The binder covers a mixed surface on a YopX protein domain-containing protein from Myroides odoratus, where strands and short helices present a hydrophobic patch bordered by aspartates and glutamines. The binder is an antibody Fv. Every structure here, and every verdict on whether a change helps, hurts or preserves binding, is computed rather than measured.

Target sequence: MSREILFEYGFKSVNGIVKKQYGLHDISNIKEKCDVWNELPLVYIRQYTGKEDRNGVKIFEGDIDQDGAIVMFYNNAFQMCSIKDGKVVQAIPFWCFDDDMYPQIEIIGNIHEKQSV

Starting design: VH: DVQLQESGPSLVKPSQTLSLTCSVTGDSVTSGMWSWIRKFPGNRLEYMGYVAHDGEIGYNPSLKSRISITRDTSKNQYYLDLNSVTTEDTATYYCANKPLKYWGQGTLVTVSA VL: DIVLTQSPATLSVTPGNSVSLSCRASQSVSRYLHWYQQKSHESPRLLIKFASTLESGIPSRFSGSGSGTDFTLSINSVETEDFGMYFCQQMFNLFFTFGGGTKLEIK

The two are predicted to dock like this:
Amino acid sequence: MSREILFEYGFKSVNGIVKKQYGLHDISNIKEKCDVWNELPLVYIRQYTGKEDRNGVKIFEGDIDQDGAIVMFYNNAFQMCSIKDGKVVQAIPFWCFDDDMYPQIEIIGNIHEKQSV
Amino acid sequence: DVQLQESGPSLVKPSQTLSLTCSVTGDSVTSGMWSWIRKFPGNRLEYMGYVAHDGEIGYNPSLKSRISITRDTSKNQYYLDLNSVTTEDTATYYCANKPLKYWGQGTLVTVSA
Amino acid sequence: DIVLTQSPATLSVTPGNSVSLSCRASQSVSRYLHWYQQKSHESPRLLIKFASTLESGIPSRFSGSGSGTDFTLSINSVETEDFGMYFCQQMFNLFFTFGGGTKLEIK
């Protein structure tokens, strides 16, 4: 089976982010399928990595793990990136992980929803 | 479930190219990260480099222009070429995957005149 | 590159006793530290991944702890099959490095 292709669309509202998830075949009809398309501004789109964390949470681009590492996509791969002083100080691509290494990850947040007070 | 087997010459003369083959069963070399590691006399391990699922390569900087890692996806094999060897390249050479979970049995290569 | 310093270099132990092996990194590697065992004439065997997670099929007398720069492999009630070399390895970046090893030998 191919990797599940899934996107999360984030829309800004007065109460935070309204999230909608769409598969690849939804994208051509997104305006008809998305009930907030014309009502709330789109502020991000992020891709599902195809992997789940220790709690069964789908790991998306922009997610932050328990160590503060951020999931990023570049060089044709999802990568676990360590950030120090606003700079990527190391990155390790998902393709070097064994499938049983993902349950070592716990997603605690993402870059789009930090600092909700 | 993954098995790796190193093969190649056990004796190489100085200045020649050391060439090794890793034969893989139980998984495809087009999936994941495929590594070469060596163990010197005295039990020091050195990571040499890799070829990845899409053909991306990465090399240990200390081996820079001497190392080449390639693959043949139709044979499900990947290869190590180490140019211009000296006696200091005498070591047991291993192939490994995931990334260093499955290891071959290792092959001793002696570099000697 | 990230240097891993293992101590002691050699550890002599009577079977049944417990031991701890140290690995210290020259910079933080977070929890991206793995432990391997290598017996004579064998390939390395993965014991502990991500500092503290026991690899499937490894006896529960093995455990790992630490994060950042200081890591420990513990063997509770050493058995005769446990003698050999032990290596730590960092996966914080794609330039993987190994510690110099600890030889566990019978006292």
């Amino acid at each position: 089976m191919s990797r599940e292709i899934l996107f999360e669309y984030g829309f800004k509202s007065v109460n935070g982010i309204v999230k909608k998830q769409y598969g690849l075949h939804d994208i051509s009809n997104i305006k008809e399928k998305c009930d907030v398309w014309n009502e709330l501004p789109l502020v991000y789109i992020r891709q599902y990595t195809g992997k789940e964390d220790r709690n069964g949470v789908k790991i998306f681009e922009g997610d932050i793990d328990q160590d503060g590492a951020i999931v990023m996509f570049y060089n044709n791969a999802f990568q676990m990136c360590s950030i120090k002083d606003g700079k990527v100080v190391q990155a390790i691509p998902f393709w070097c992980f064994d499938d049983d290494m993902y349950p070592q990850i716990e997603i605690i947040g993402n870059i789009h929803e930090k600092q909700s007070v | 479930d993954v098995q790796l087997q190193e093969s190649g010459p056990s004796l190489v003369k100085p200045s020649q190219t050391l060439s090794l083959t890793c034969s893989v069963t139980g998984d495809s070399v087009t999936s994941g990260m495929w590594s070469w590691i060596r163990k010197f006399p005295g039990n020091r391990l050195e990571y040499m480099g890799y070829v990845a699922h899409d053909g991306e390569i990465g090399y240990n900087p200390s081996l820079k222009s001497r190392i080449s890692i390639t693959r043949d996806t139709s044979k499900n094999q990947y290869y190590l070429d180490l140019n211009s060897v000296t006696t200091e390249d005498t070591a047991t050479y291993y192939c490994a995957n995931k990334p260093l979970k499955y290891w071959g049995q290792g092959t001793l290569v002696t570099v000697s005149a | 590159d990230i240097v891993l310093t293992q101590s002691p270099a050699t550890l002599s132990v009577t079977p049944g006793n417990s031991v701890s092996l140290s690995c210290r990194a020259s910079q933080s590697v977070s929890r991206y530290l793995h432990w391997y065992q290598q017996k004579s004439h064998e390939s390395p065997r993965l014991l502990i991944k991500f500092a503290s997670t026991l690899e499937s099929g490894i006896p529960s007398r093995f455990s790992g702890s630490g994060s950042g720069t200081d890591f420990t492999l513990s063997i509770n009630s050493v058995e005769t099959e446990d003698f050999g070399m032990y290596f730590c390895q960092q996966m914080f970046n794609l330039f993987f490095t190994f510690g110099g090893g600890t030889k566990l030998e019978i006292k």

Numbering runs sequentially along each chain. Binder residues are labelled heavy or light, and all others belong to the target. At the start, heavy Met33, Tyr50, Ala52, His53 and Glu56 surround target Trp95. CDR-H3 faces Asp98, Asp100 and Met101, CDR-L3 lies along the stretch from Gln90 to Phe97, and the other light loops reach Asp67 and Gln104.

The first mutant is light Phe96Ser, in CDR-L3, where the phenylalanine only grazes Ile92. The change is expected to weaken binding greatly. The mutant cannot be placed reliably on the target. So slight a contact does not explain the loss; the ring may instead support the loop or the pairing of the two antibody chains.

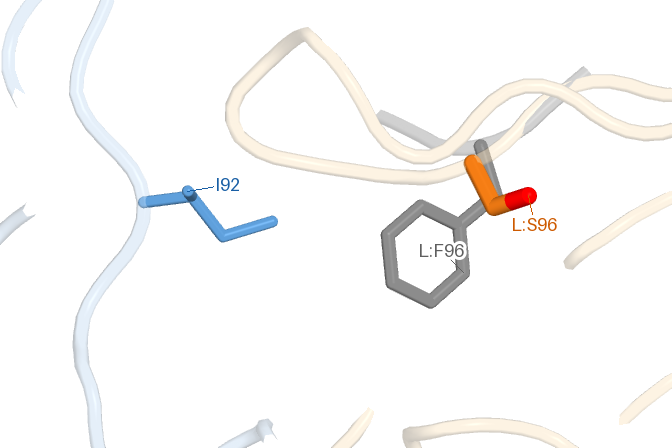
Light Phe96Ser overlaid on the earlier pose near target Ile92, with the old side chain gray, the new one orange and the target blue. Dashes in these pictures mark polar contacts in a single prediction; a bond that most other predictions lack is treated as absent in the text.

Light Asn93Tyr replaces a CDR-L3 asparagine that brushes Gln90 and Ile92. Bottom line on this change: much poorer predicted binding. No dependable pose emerges. Perhaps a large aromatic ring does not fit where the small amide sits.

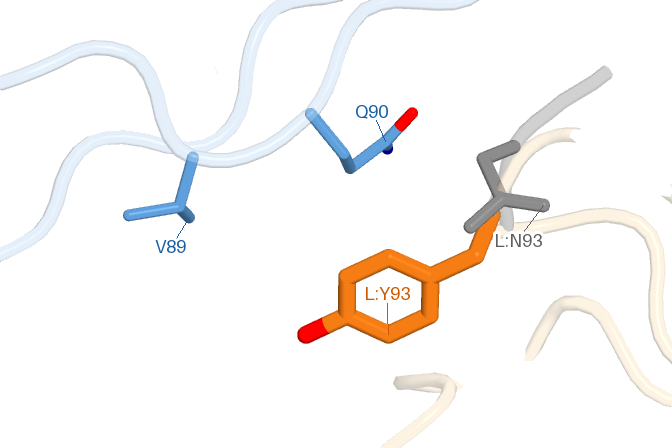
Light Asn93Tyr overlaid on the earlier pose, beside target Val89 and Gln90.

Light Lys49Ala comes together with light Met91Val. The framework lysine forms a salt bridge with Asp100, and the CDR-L3 methionine lies against Ile92, Cys96, Phe97 and Met101. Predicted binding with the pair worsens. The alanine only skims Met101 and the valine Ile92, while heavy Lys101 loses its salt bridges and heavy Lys98 gains one to Asp100. Removing a positive charge beside an acidic surface plausibly costs something, but the two changes cannot be separated.

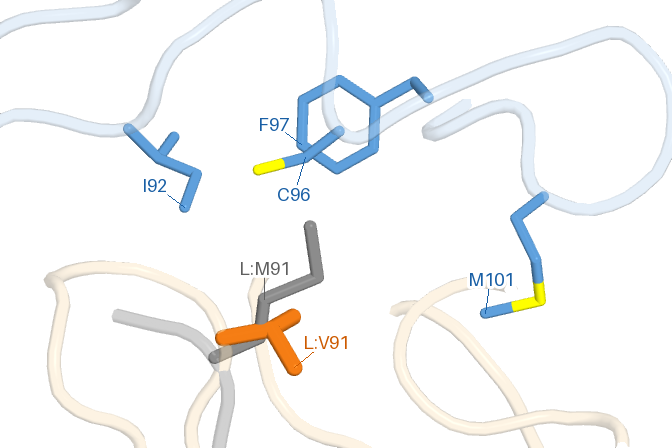
Light Met91Val with target Ile92, Cys96, Phe97 and Met101.

The next mutant combines heavy Pro99Ser and light Phe92Trp. The CDR-H3 proline touches Met101; the CDR-L3 phenylalanine rests on Gln90 and hydrogen-bonds to it through the backbone. In the prediction, this mutant seems to bind more strongly than the starting design, and it becomes the running best. The serine keeps the Met101 contact and hydrogen-bonds to Asp98 and, backbone to backbone, to Cys96. The tryptophan retains both Gln90 interactions. Serine offers a hydroxyl and a backbone NH that proline lacks, which may offset the salt bridges to Asp98 that heavy Lys98 and heavy Lys101 lose. Either change could account for the gain.

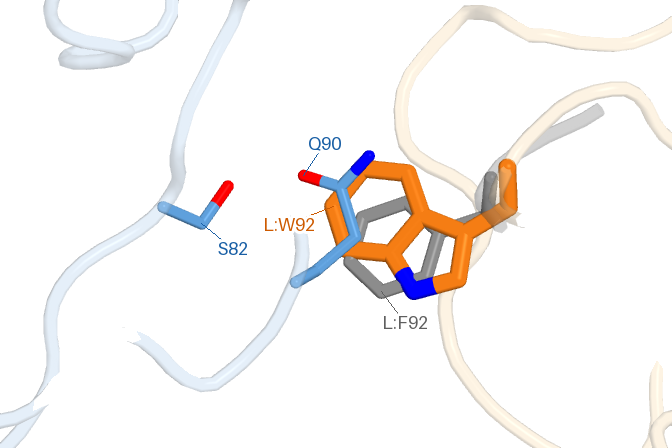
Light Phe92Trp beside target Ser82 and Gln90.

Light Thr53Glu and light Trp92His alter a CDR-L2 threonine that touches and hydrogen-bonds to Gln104, and the new tryptophan on Gln90. The computed verdict on the pair: probably a far worse binder. The histidine keeps the Gln90 interactions and adds a hydrogen bond, but the glutamate finds no stable partner, and light Arg31 lets go of the Gln104 backbone. An added negative charge may suit this acidic target poorly, and the smaller ring may also contribute.

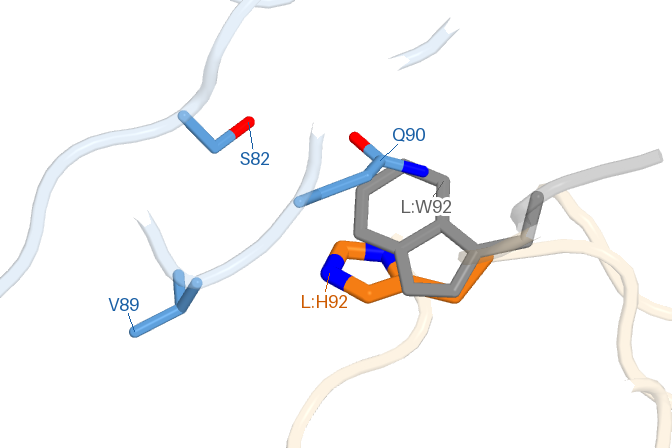
Light Trp92His with target Ser82, Val89 and Gln90.

Light Met91Leu and light Trp92Phe change neighbours in CDR-L3, the methionine touching Cys96, Phe97 and Met101 and the tryptophan Gln90. Together they are expected to weaken binding sharply. The leucine reaches only Phe97, and the phenylalanine stays against Gln90 without the backbone hydrogen bond. The loop may sit less well with a smaller ring, although this mutant does not isolate that effect.

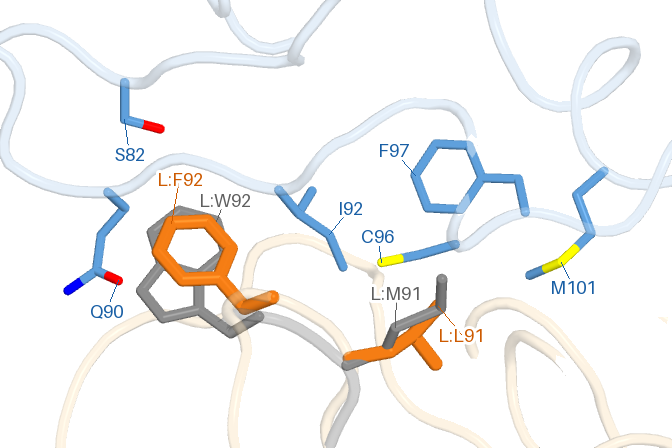
Light Met91Leu and light Trp92Phe with target Gln90, Cys96, Phe97 and Met101.

Heavy His53Phe, at a CDR-H2 residue lying against Trp95, is paired with light Trp92Gln, at the Gln90 contact. Bottom line on the pair: poorer predicted binding. The phenylalanine still meets Trp95. The glutamine touches and hydrogen-bonds to Gln90, but the backbone bond is gone. A flexible amide may be a poor substitute for the broad indole, though the heavy change could share the cost.

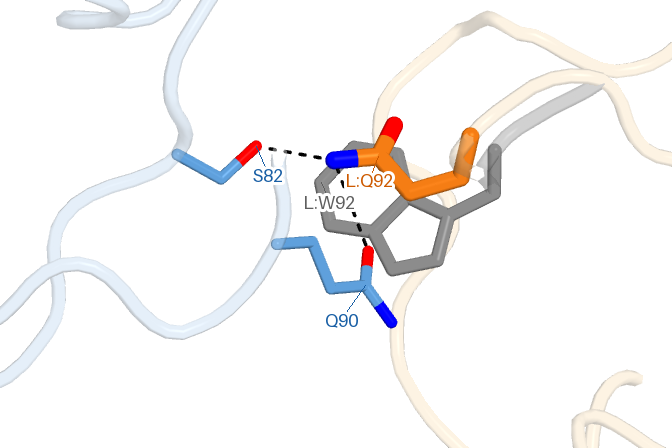
Light Trp92Gln beside target Ser82 and Gln90.

Light Trp92Phe now accompanies light Asn93Ser. The tryptophan holds Gln90, while the asparagine makes glancing contact with Ala91 and Ile92. Modelled binding with these changes worsens greatly. The phenylalanine touches Ser82 and Gln90 without the backbone bond, and the serine hydrogen-bonds to Gln90. Heavy Ser99 loses its bond to Cys96 and heavy Lys101 its salt bridge to Asp100, suggesting that a disturbance in CDR-L3 spreads to CDR-H3.

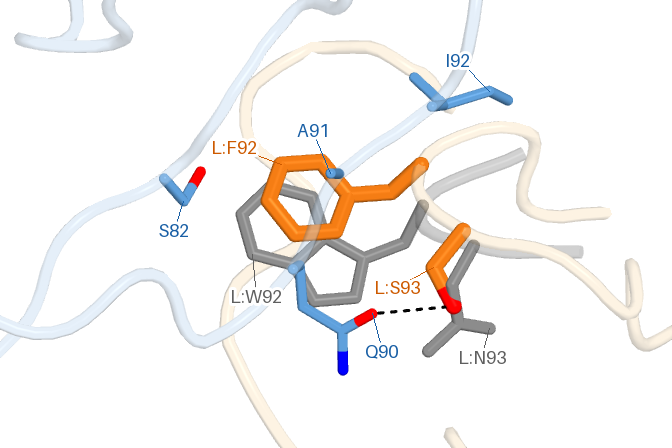
Light Trp92Phe and light Asn93Ser with target Ser82, Gln90, Ala91 and Ile92.

Light Ser30Leu replaces a CDR-L1 serine that hydrogen-bonds to Asp67. As modelled, this mutant appears to bind more strongly than the running best, and the change is carried forward. The leucine lies against Asp67. Light Tyr32 moves from Ile92 to Phe97, and heavy Lys98 gains contact with Cys96 and a hydrogen bond to the Phe97 backbone, while heavy Ser99 loses its bond to Cys96. A hydrogen bond at the rim competes with water, so covering more surface may be worth more here.

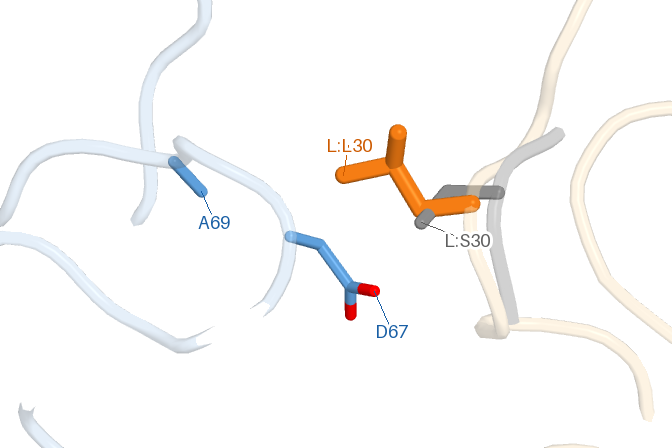
Light Ser30Leu beside target Asp67 and Ala69.

Heavy Ile57Thr changes a CDR-H2 residue with no lasting target contact. The computed verdict: probably a neutral change, and it is not kept. The threonine also stays clear of the target, which likely explains the tolerance, although light Leu94 loses touch with Cys96.

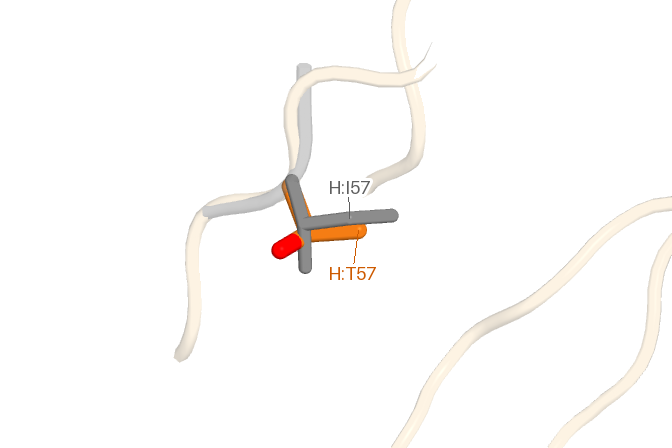
Heavy Ile57Thr, with no target residue near enough to draw.

Light Tyr32Phe removes the hydroxyl from a CDR-L1 ring resting on Phe97. It is expected to weaken binding. The phenylalanine touches Met80 and Ile92 as well as Phe97, so the contacts do not explain the result. The hydroxyl may be useful where the hydrophobic patch meets its polar border.

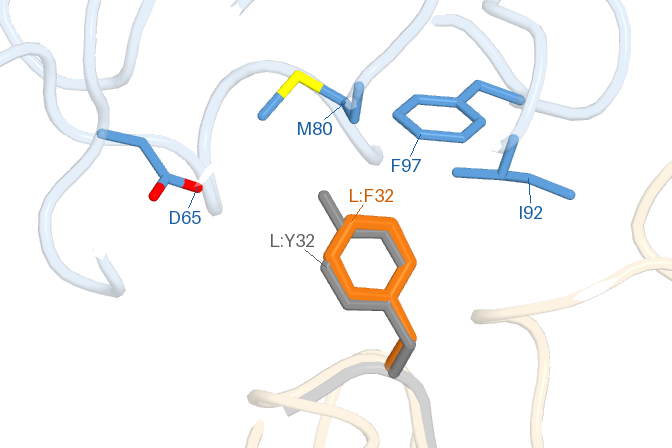
Light Tyr32Phe with target Asp65, Met80, Ile92 and Phe97.

Light Thr53Glu is next combined with light Trp92Phe. The threonine hydrogen-bonds to Gln104, and in the running best the tryptophan spans Met80, Cys81, Gln90 and Ile92. Bottom line on the pair: much poorer predicted binding. The pose shifts, the glutamate has no settled contact, and the phenylalanine covers only Val89 and Gln90, keeping the backbone bond. Heavy Tyr50 leaves Trp95. Both the added charge and the reduced ring surface are plausible causes.

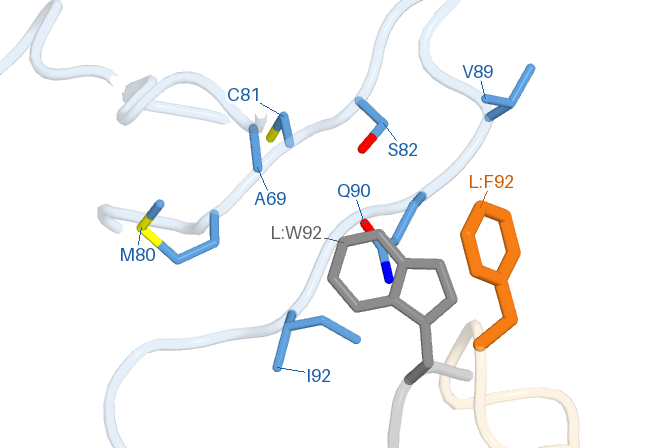
Light Trp92Phe with target Met80, Cys81, Val89, Gln90 and Ile92.

Light Met91Leu is tried alone, replacing the methionine against Cys96, Phe97 and Met101. Predicted binding with this change holds, and the running best stays as it is. The leucine merely grazes Ile92 and Met101, while heavy Ser99 regains its backbone bond to Cys96. The methionine's packing thus looks dispensable or readily compensated. This points toward light Trp92Phe as the main cost in their earlier pairing, although the background differs.

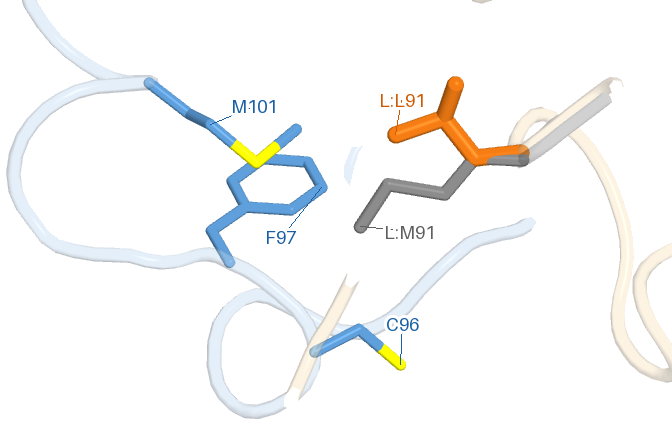
Light Met91Leu with target Cys96, Phe97 and Met101.

Light Arg31Leu replaces the CDR-L1 arginine that forms a salt bridge with Asp67. The prediction is that this mutant binds far less strongly than the running best. It yields no trustworthy pose. Leucine cannot pair with a carboxylate, and the salt bridge may be what anchors this edge of the interface.

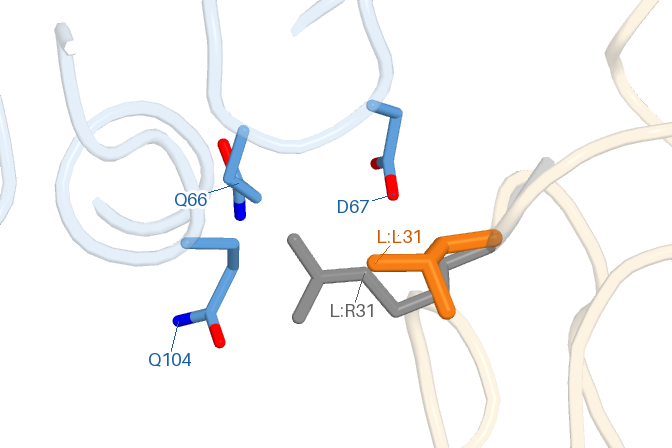
Light Arg31Leu overlaid on the earlier pose, with target Gln66, Asp67 and Gln104.

Light Asn93Ile and light Leu94Asn reverse the polarity of adjacent CDR-L3 positions. The asparagine now touches and hydrogen-bonds to Gln90, and the leucine sits on Ile92, Pro93 and Cys96. The pair is expected to weaken binding. The isoleucine keeps contact with Gln90 but cannot make the side-chain bond, and the new asparagine leaves the hydrophobic patch, only brushing Gln90. Each side chain seems mismatched to its surroundings, though their shares are unknown.

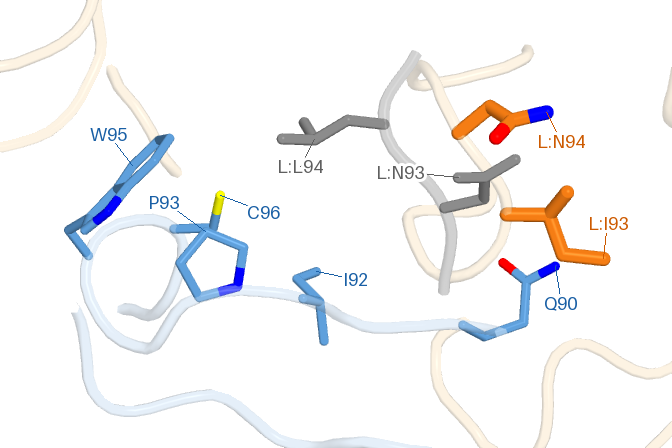
Light Asn93Ile and light Leu94Asn with target Gln90, Ile92, Pro93 and Cys96.

Light Arg31Pro and light Phe96Tyr change the arginine paired with Asp67 and the phenylalanine that now rests against Ile92. Bottom line on these changes: much poorer computed binding. In a shifted pose, the proline touches Pro103 and the tyrosine hydrogen-bonds to Tyr102, while heavy Lys98 loses its hold on Phe97. The missing salt bridge and the new hydroxyl may together draw the binder into a less favorable position.

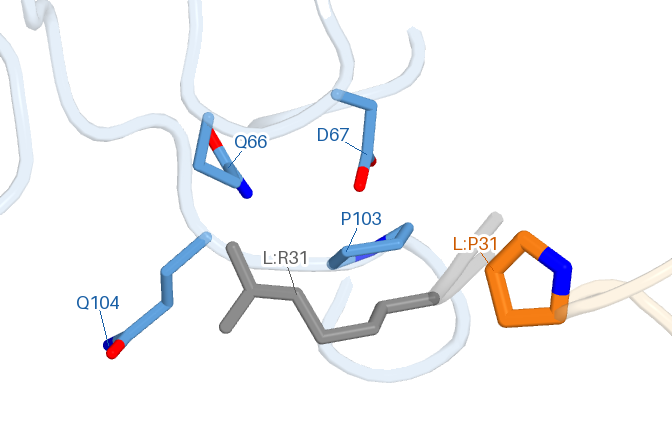
Light Arg31Pro in the double mutant, with target Gln66, Asp67, Pro103 and Gln104.

Light Arg31Pro is then made by itself, again replacing the partner of Asp67. Predicted binding with this change worsens. The proline meets Pro103, while light Leu30 loses Asp67, light Tyr32 loses Phe97, and light Thr53 loses its hydrogen bond to Gln104. This fits an anchoring role for the arginine. The drop is smaller than in the double mutant, suggesting that light Phe96Tyr adds a cost there.

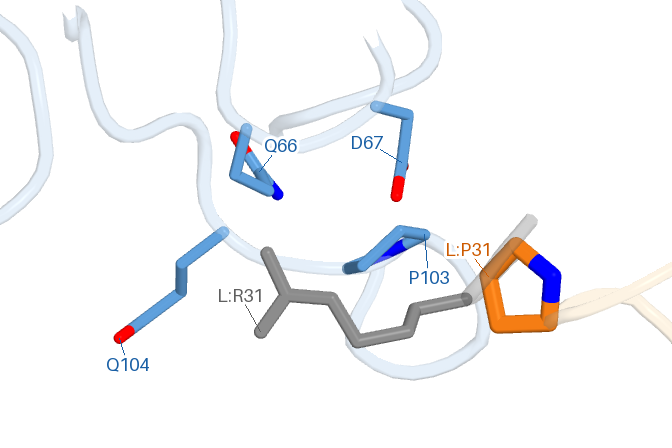
Light Arg31Pro alone, with target Gln66, Asp67, Pro103 and Gln104.

Heavy Ala52Leu enlarges a CDR-H2 residue against Trp95, and light Thr53Ala trims the threonine bonded to Gln104. In the prediction, this mutant seems to bind about as strongly as the running best, and it is not adopted. The leucine still touches Trp95, though heavy His53 no longer does, and the alanine touches Gln104 without a hydrogen bond. Unless the changes offset each other, that bond matters little, so its loss alone probably does not explain the light Thr53Glu mutants.

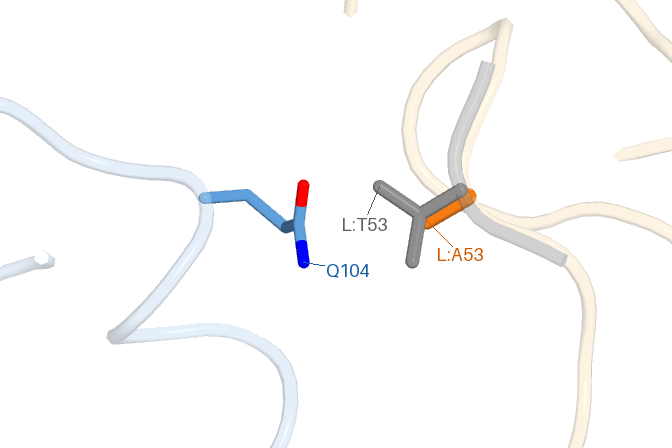
Light Thr53Ala beside target Gln104.

The best design overall carries heavy Pro99Ser, light Phe92Trp and light Ser30Leu. It is predicted to bind better than the start, with moderate confidence in the modelled interface.

Final design: VH: DVQLQESGPSLVKPSQTLSLTCSVTGDSVTSGMWSWIRKFPGNRLEYMGYVAHDGEIGYNPSLKSRISITRDTSKNQYYLDLNSVTTEDTATYYCANKSLKYWGQGTLVTVSA VL: DIVLTQSPATLSVTPGNSVSLSCRASQSVLRYLHWYQQKSHESPRLLIKFASTLESGIPSRFSGSGSGTDFTLSINSVETEDFGMYFCQQMWNLFFTFGGGTKLEIK

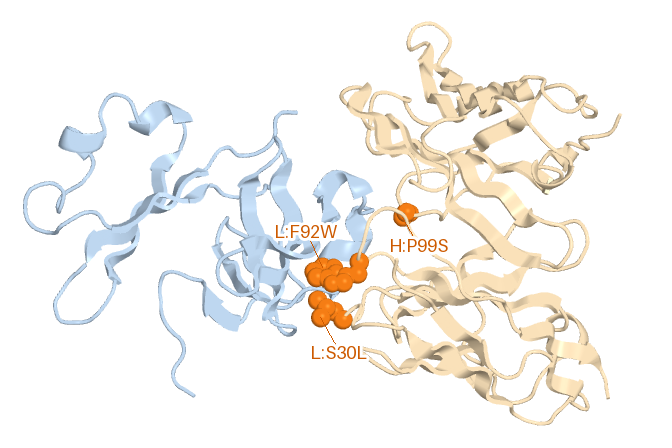
The final complex, with the target pale blue, the binder pale orange and the side chains that differ from the start as orange spheres.

The predictions favor a binder that covers the hydrophobic patch and meets its acidic border with positive charges and hydrogen-bond donors. In CDR-L3, that means tryptophan at light 92 across Met80, Cys81, Gln90 and Ile92, a small amide at light 93 for Gln90, leucine at light 94, and phenylalanine at light 96. In CDR-L1, they favor leucine at light 30 and arginine at light 31 against Asp67, with tyrosine at light 32 on Phe97. Heavy Lys98 and heavy Ser99 supply hydrogen bonds to the Phe97 backbone and Asp98, and light Lys49 pairs with Asp100. Heavy Met33 and CDR-H2 enclose Trp95, although none of these contacts of the heavy chain is tested singly.

There appears to be latitude at heavy 57, for leucine at light 91, and for heavy Ala52Leu together with light Thr53Ala. The predictions disfavor removing the arginine at light 31, the hydroxyl at light 32 or the ring at light 96, and placing a bulky aromatic at light 93. On the evidence of paired changes, they also disfavor a smaller residue at light 92, a polar one at light 94 and an acidic one at light 53.